The binder covers a patch of β-strands and adjoining loops on a PqqD family protein from Eubacteriales. This surface presents several isoleucines and a phenylalanine, along with a histidine, an arginine and a glutamate, and the binder, a 66-residue miniprotein, lays its first two helices against it. All structures and effects described here are predicted by models, and none has been checked by experiment.

Target sequence: MIRKRENIVARVIHDSYFLIDIKQNYLDDKARIYEVNEIGYYIWKQLDVVSDVDDIVDLLSNEITEDINRNFIKKDVVEFLNALQSEKFLEVIDGGK

Starting binder sequence: SKKISIRQFAEDLYDELKEVVKEIGPENAKKLIEFIRKKYEELVENGELSVSDAEYIDSVFLRVLQ

Predicted starting complex, target first:
């Protein structure tokens, strides 16, 4: 199960998509800013509705009109979610991702 | 999106940033603006954005933080 961490603001500014950690660190006083592309931003928003990788892949596949192999879509989704977890934008949940 | 004037681009940017500042606060907004400024610096270096347009955009950042 995958869950978004608290205090992460998602915003679009022109053609740029940002995830902004606005309230969390005692160790340095910097807001953590992580830029994503449009697809990454979509995935982030869908984590409000689903918490399973396969559900995210299904939702994203329905948004894509091209005939793209599901395994390629899933690989990209997993890579993105791993990046978010590495940046501490996701909570650690039993069973991992 | 359609090609728009630098003036319209800057006005849209100002409006978007002002709303973000309300949500994340001025301290976090300064950090976000620094991040965005670096993106425009790369465009200038690549010849994709003129120095004068970049300076005009910079004026938006100053206005937002006042």
């Amino acid at each position: 199960m995958i869950r978004k961490r608290e205090n992460i603001v998602a915003r679009v500014i022109h053609d740029s998509y940002f995830l902004i950690d606005i309230k969390q660190n005692y160790l340095d006083d910097k807001a953590r800013i992580y830029e994503v592309n449009e697809i990454g931003y979509y995935i982030w928003k869908q984590l409000d509705v689903v918490s399973d990788v396969d559900d995210i892949v299904d939702l994203l596949s329905n948004e894509i009109t091209e005939d793209i192999n599901r395994n390629f879509i899933k690989k990209d989704v997993v890579e993105f979610l791993n990046a978010l977890q590495s940046e501490k934008f996701l909570e650690v949940i039993d069973g991992g991702k | 999106s359609k090609k728009i004037s630098i003036r319209q681009f800057a006005e849209d940017l100002y409006d978007e940033l002002k709303e973000v500042v309300k949500e994340i606060g001025p301290e976090n907004a300064k950090k976000l603006i620094e991040f965005i400024r670096k993106k425009y610096e790369e465009l200038v270096e690549n010849g994709e954005l003129s120095v004068s347009d970049a300076e005009y955009i910079d004026s938006v950042f100053l206005r937002v933080l006042q």

Each variant is made from the running best, initially the starting design, and compared with it. All mutations are in the binder.

The first variant is p.Leu13Glu + p.Leu32Lys. Binder Leu13, in helix 1, rests on target His14, while Leu32, in helix 2, sits among target Ile13, Phe18, Ile20 and Ile33. The variant is predicted to bind worse and is dropped. It has no reliable bound arrangement. Burying a lysine in this hydrophobic cluster is a likely cost, although the two mutations are not separated.

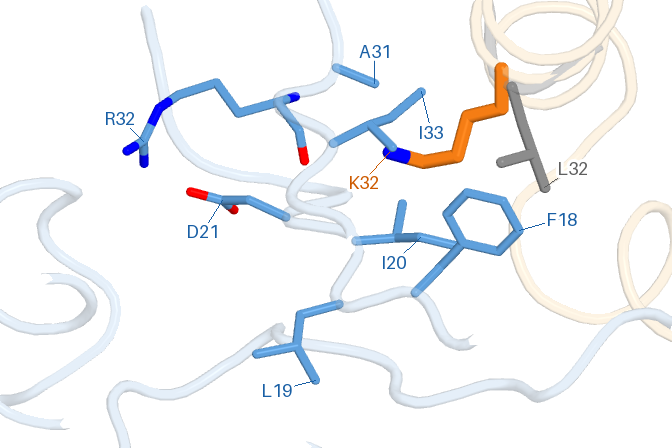
The p.Leu32Lys mutation overlaid on the earlier pose, with the old side chain gray, the new one orange, and target residues including Phe18, Ile20 and Ile33 blue. In every panel, a dashed line is a polar contact in that particular model; the text follows the consensus of the predictions, so the two can differ.

In p.Lys31Gln, the helix 2 lysine being replaced lies against target Lys30 and Ala31 and hydrogen-bonds to the backbone of target Asp29. Predicted binding is about the same, so the starting design stays. The glutamine only grazes target Ala31 and Ile33, which suggests that the lysine's hydrogen bond is dispensable.

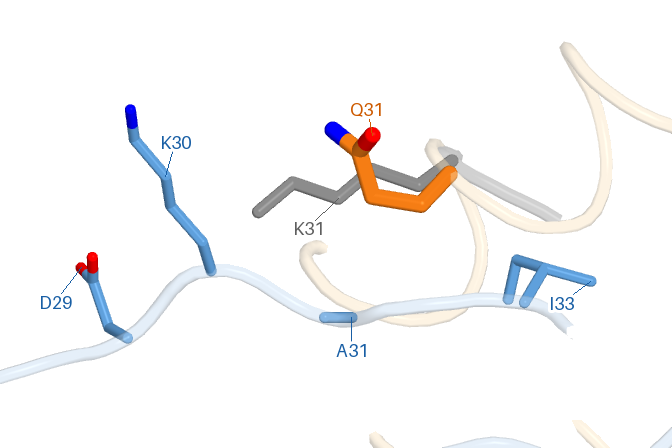
The p.Lys31Gln mutation beside target Asp29, Lys30, Ala31 and Ile33.

Next, p.Ile24Asp replaces a helix 1 isoleucine that touches target Val9 and Ile22. This design is predicted to bind worse and is set aside. Its placement on the target is uncertain; in this background, a short, charged side chain probably leaves the lost nonpolar contact uncompensated.

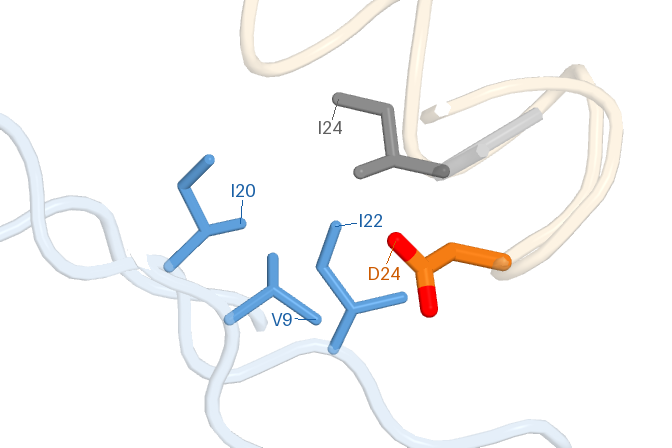
The p.Ile24Asp mutation with target Val9, Ile20 and Ile22.

The pair p.Val20Ile + p.Leu32Met alters a helix 1 valine lying on target Arg11 and Ile13, together with the leucine in the hydrophobic cluster. Worse binding is predicted, and neither mutation is kept. No dependable complex emerges. Both replacements remain nonpolar, so the difficulty may be shape: isoleucine adds bulk, and methionine is longer and more flexible than leucine.

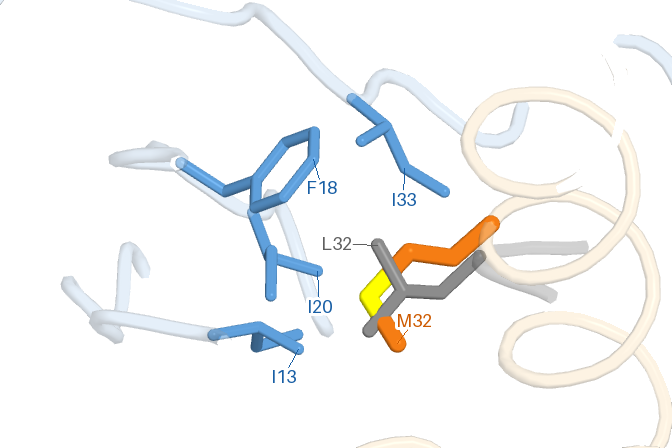
The p.Leu32Met mutation among target Ile13, Phe18, Ile20 and Ile33.

Variant p.Glu16Asp + p.Glu23Asn + p.Tyr40Phe involves both helices. In helix 1, Glu16 hydrogen-bonds to the backbone of target His14, and Glu23 touches target Val9 and forms a salt bridge with target Arg11; in helix 2, Tyr40 just brushes target His14. The combination is predicted to bind worse and is discarded. New contacts cannot be assigned with confidence. The shorter aspartate may fit the backbone poorly, or the loss of charge opposite target Arg11 may matter.

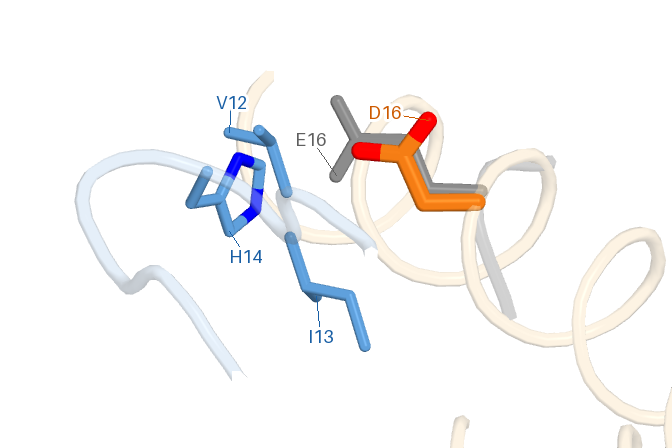
The p.Glu16Asp mutation superimposed on the earlier pose, near target Val12, Ile13 and His14.

The single mutation p.Glu16Leu exchanges the glutamate bonded to the target His14 backbone for a hydrocarbon side chain. It is predicted to bind worse, and Glu16 stays. The modelled position is unreliable, but a leucine side chain cannot hydrogen-bond, so this site probably needs a polar group.

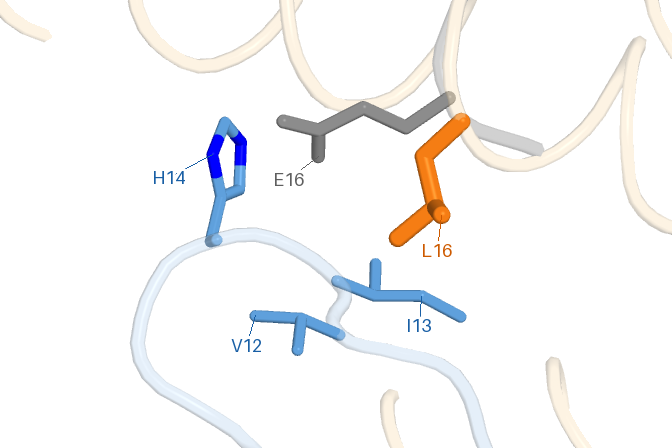
The p.Glu16Leu mutation overlaid on the earlier pose, with target Val12, Ile13 and His14.

In p.Asp12Asn + p.Glu16Leu + p.Lys31Ser, the same exchange accompanies changes to Asp12, a helix 1 residue that skims target His14, and Lys31, which meets the target loop from Asp29 to Ala31. This variant is also predicted to bind worse and is not retained. It adopts no convincing pose. Leucine at position 16 may be explanation enough, and the other mutations do not rescue it.

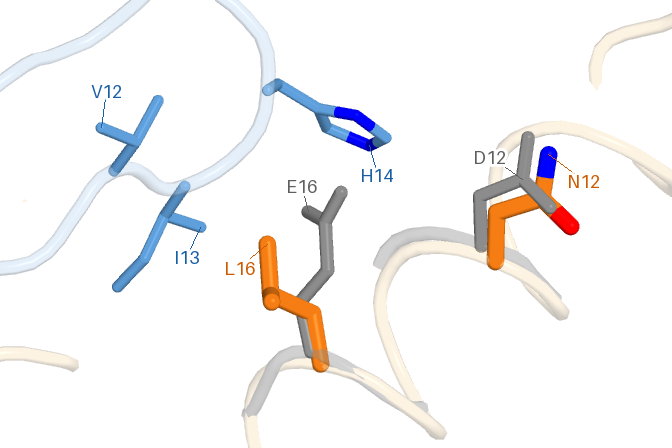
The p.Asp12Asn + p.Glu16Leu mutations placed on the earlier pose, beside target Val12, Ile13 and His14.

Variant p.Phe9Ile + p.Lys31Gln again replaces the lysine on that loop, along with Phe9 in helix 1, which rests on target His14 and makes a backbone hydrogen bond to it. The pair is predicted to bind far better and becomes the running best. Ile9 still touches target His14, without the hydrogen bond, and Gln31 settles against target Lys30, Ala31 and Ile33. Binder Glu16 gains contact with target Ile13, while binder Leu13, Glu23 and Leu32 ease away from target His14, Val9 and Ile20, respectively. Since p.Lys31Gln alone changes little, the gain probably comes from the smaller residue at position 9 or from the two mutations together.

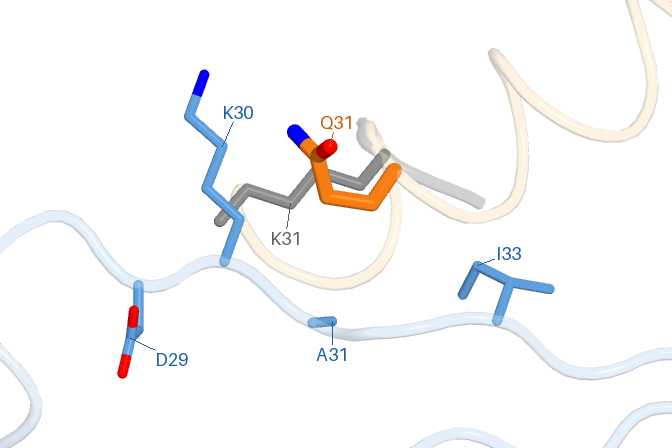
The p.Lys31Gln mutation with target Asp29, Lys30, Ala31 and Ile33.

On this background, p.Arg7Glu + p.Phe35Ile + p.Ile36Leu changes Arg7, a helix 1 residue with no persistent target contact, and two neighbours in helix 2. Phe35 covers target Phe18, Ile33 and Glu35, and Ile36 meets target Ile13 and Phe18. Predicted binding is worse, and the set is dropped. Ile35 keeps target Phe18 and Ile33 but not Glu35, and Leu36 keeps the same partners. Among other shifts, binder Ile24 leaves target Val9 and binder Gln31 leaves target Ala31. The contacts do not identify which mutation is responsible.

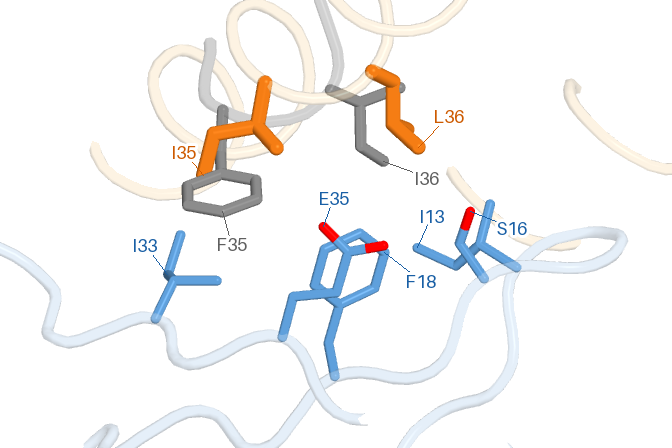
The p.Phe35Ile + p.Ile36Leu mutations facing target Ile13, Phe18, Ile33 and Glu35.

Variant p.Glu16Asn + p.Ile24Asp + p.Asn28Ile redistributes polar and nonpolar side chains. In the running best, Glu16 contacts target Ile13 and the His14 backbone, Ile24 lies on target Val9, Ile20 and Ile22, and Asn28 in helix 2 touches target Ala31. The design is predicted to bind better, and all three mutations are carried forward. Asn16 preserves the backbone hydrogen bond and lies along target Val12 and Ile13. Asp24 takes over the salt bridge to target Arg11 from binder Glu23, and Ile28 covers target Ile20 and Ile22. Binder Gln31 also gains a hydrogen bond to the target Ala31 backbone. Plausibly, Ile28 assumes the nonpolar role of Ile24, which would explain why an aspartate that is unfavorable alone is accommodated here.

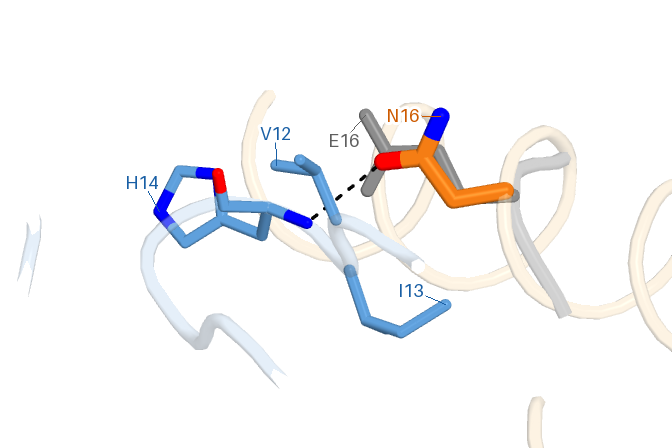
The p.Glu16Asn mutation alongside target Val12, Ile13 and His14.

With p.Leu32Gln + p.Phe35Arg, the residues replaced are the leucine amid target Ile13, Phe18, Ile20 and Ile33 and the phenylalanine on target Phe18 and Ile33. Far worse binding is predicted, leaving the running best in place. No trustworthy pose is obtained. Glutamine and arginine would both have to shed water against a surface with few polar partners, a probable source of the loss.

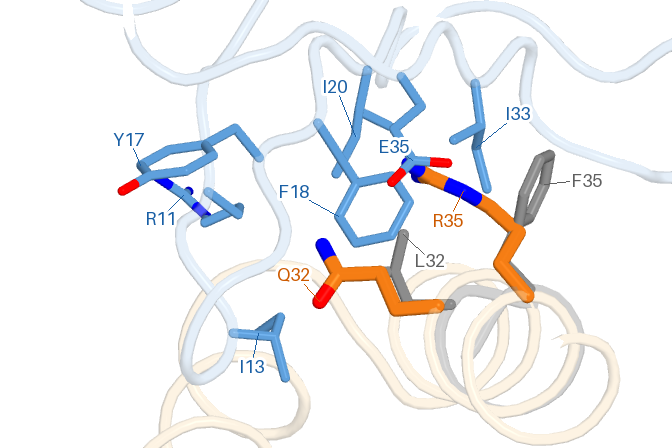
The p.Leu32Gln + p.Phe35Arg mutations overlaid on the earlier pose, near target Ile13, Phe18, Ile20 and Ile33.

Variant p.Ile28Phe + p.Gln31Arg + p.Phe35Ala runs along helix 2. Ile28 touches target Ile20 and Ile22, Gln31 meets target Lys30, Ala31 and Ile33, and Phe35 lies on target Phe18 and Ile33. It is predicted to bind far worse and is discarded. The binder cannot be placed reliably. Alanine may leave the hydrophobic cluster uncovered, phenylalanine may crowd its site, and arginine may be repelled by target Lys30, but these effects are not separable.

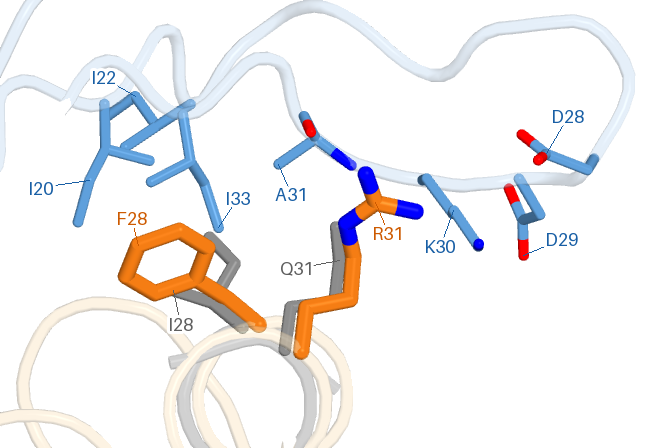
The p.Ile28Phe + p.Gln31Arg mutations superimposed on the earlier pose, with target Ile20, Ile22, Lys30, Ala31 and Ile33.

In p.Leu32Phe + p.Lys39Tyr, aromatic rings replace the leucine in the cluster and a helix 2 lysine that hydrogen-bonds to target Ser16 and pairs with target Glu35. The prediction is for far worse binding, and neither is kept. The new contacts are uncertain. The ring may be too bulky at position 32, and tyrosine cannot maintain the salt bridge.

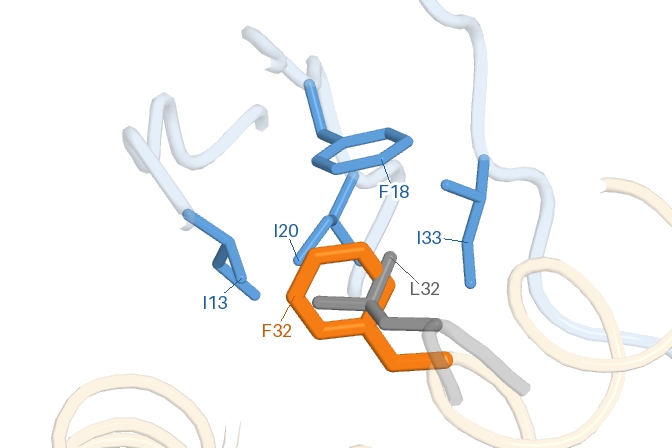
The p.Leu32Phe mutation among target Ile13, Phe18, Ile20 and Ile33.

Next, p.Phe35Ile is made alone, replacing the ring that lies on target Phe18 and Ile33. This variant is predicted to bind better and becomes the running best. Ile35 touches the same residues, so the contacts do not explain the gain; a compact, branched side chain may simply fit more closely. The earlier loss involving this mutation probably reflects its companions or the different background.

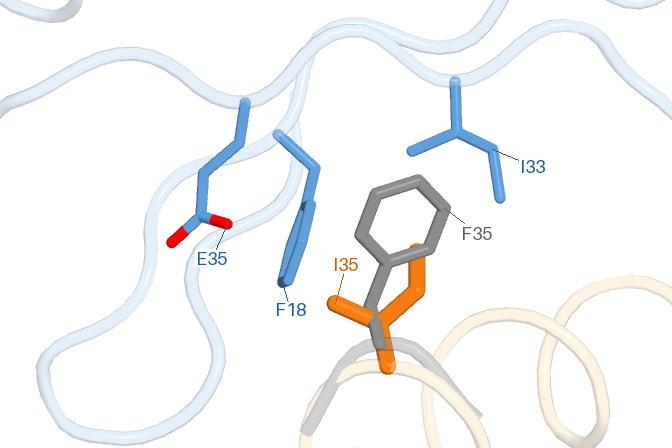
The p.Phe35Ile mutation beside target Phe18, Ile33 and Glu35.

The pair p.Lys2Ser + p.Ile36Leu changes a loop lysine with no lasting target contact and the isoleucine on target Ile13 and Phe18. Predicted binding is essentially unchanged, and the pair is not adopted. Leu36 meets the same partners, and binder Lys39 adds packing against target Glu35. Either isomer appears to serve at position 36.

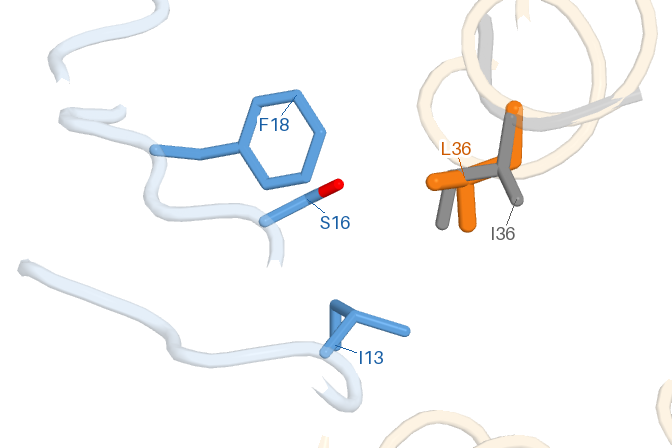
The p.Ile36Leu mutation with target Ile13, Ser16 and Phe18.

Variant p.Glu19Arg reverses the charge of a helix 1 residue that does not consistently touch the target. It is predicted to bind about as well as the running best, which is retained. Arg19 likewise finds no steady partner, presumably leaving its charge with little influence.

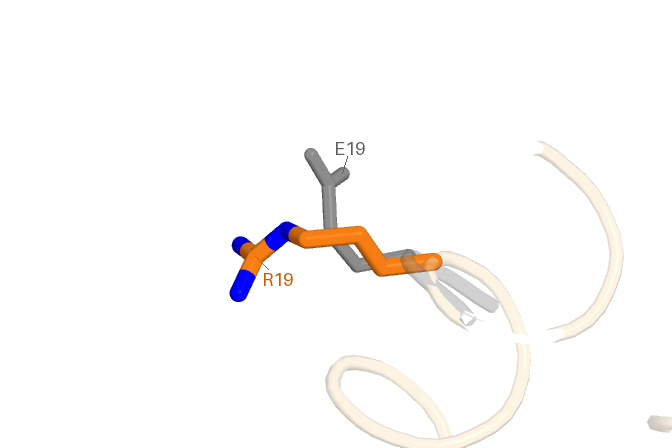
The p.Glu19Arg mutation, with no target residue near enough to be drawn.

The best design overall is p.Phe9Ile + p.Glu16Asn + p.Ile24Asp + p.Asn28Ile + p.Lys31Gln + p.Phe35Ile. It is predicted to bind far better than the starting design, and its interface is modelled with confidence.

Final binder sequence: SKKISIRQIAEDLYDNLKEVVKEDGPEIAKQLIEIIRKKYEELVENGELSVSDAEYIDSVFLRVLQ

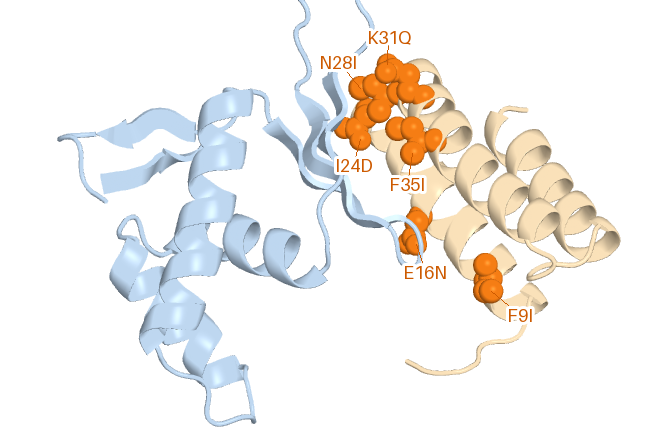
The whole final complex, with the target pale blue, the binder pale orange, and side chains that differ from the start as orange spheres.

The predictions favor a binder whose second helix covers target Ile13, Phe18, Ile20, Ile22 and Ile33 with medium-sized aliphatic side chains: leucine at position 32, isoleucine at 28 and 35, and either at 36. In helix 1, binder Ile9 and Leu13 rest on target His14, Leu17 on target Ile13 and Val20 on target Arg11. Around this nonpolar core, the favored polar residues have specific partners. Binder Asn16 and Gln31 bond to the target backbone at His14 and Ala31, binder Asp12 bonds to target His14, and binder Asp24 and Lys39 pair with target Arg11 and Glu35.

The predictions argue against leucine at binder position 16, and against aspartate at 24 unless a nearby nonpolar residue covers target Ile20 and Ile22. Replacing binder Leu32, or putting arginine or alanine at 35, also appears best avoided, although that evidence comes only from combined mutations. Changes away from the interface, as at binder positions 2 and 19, offer little predicted benefit.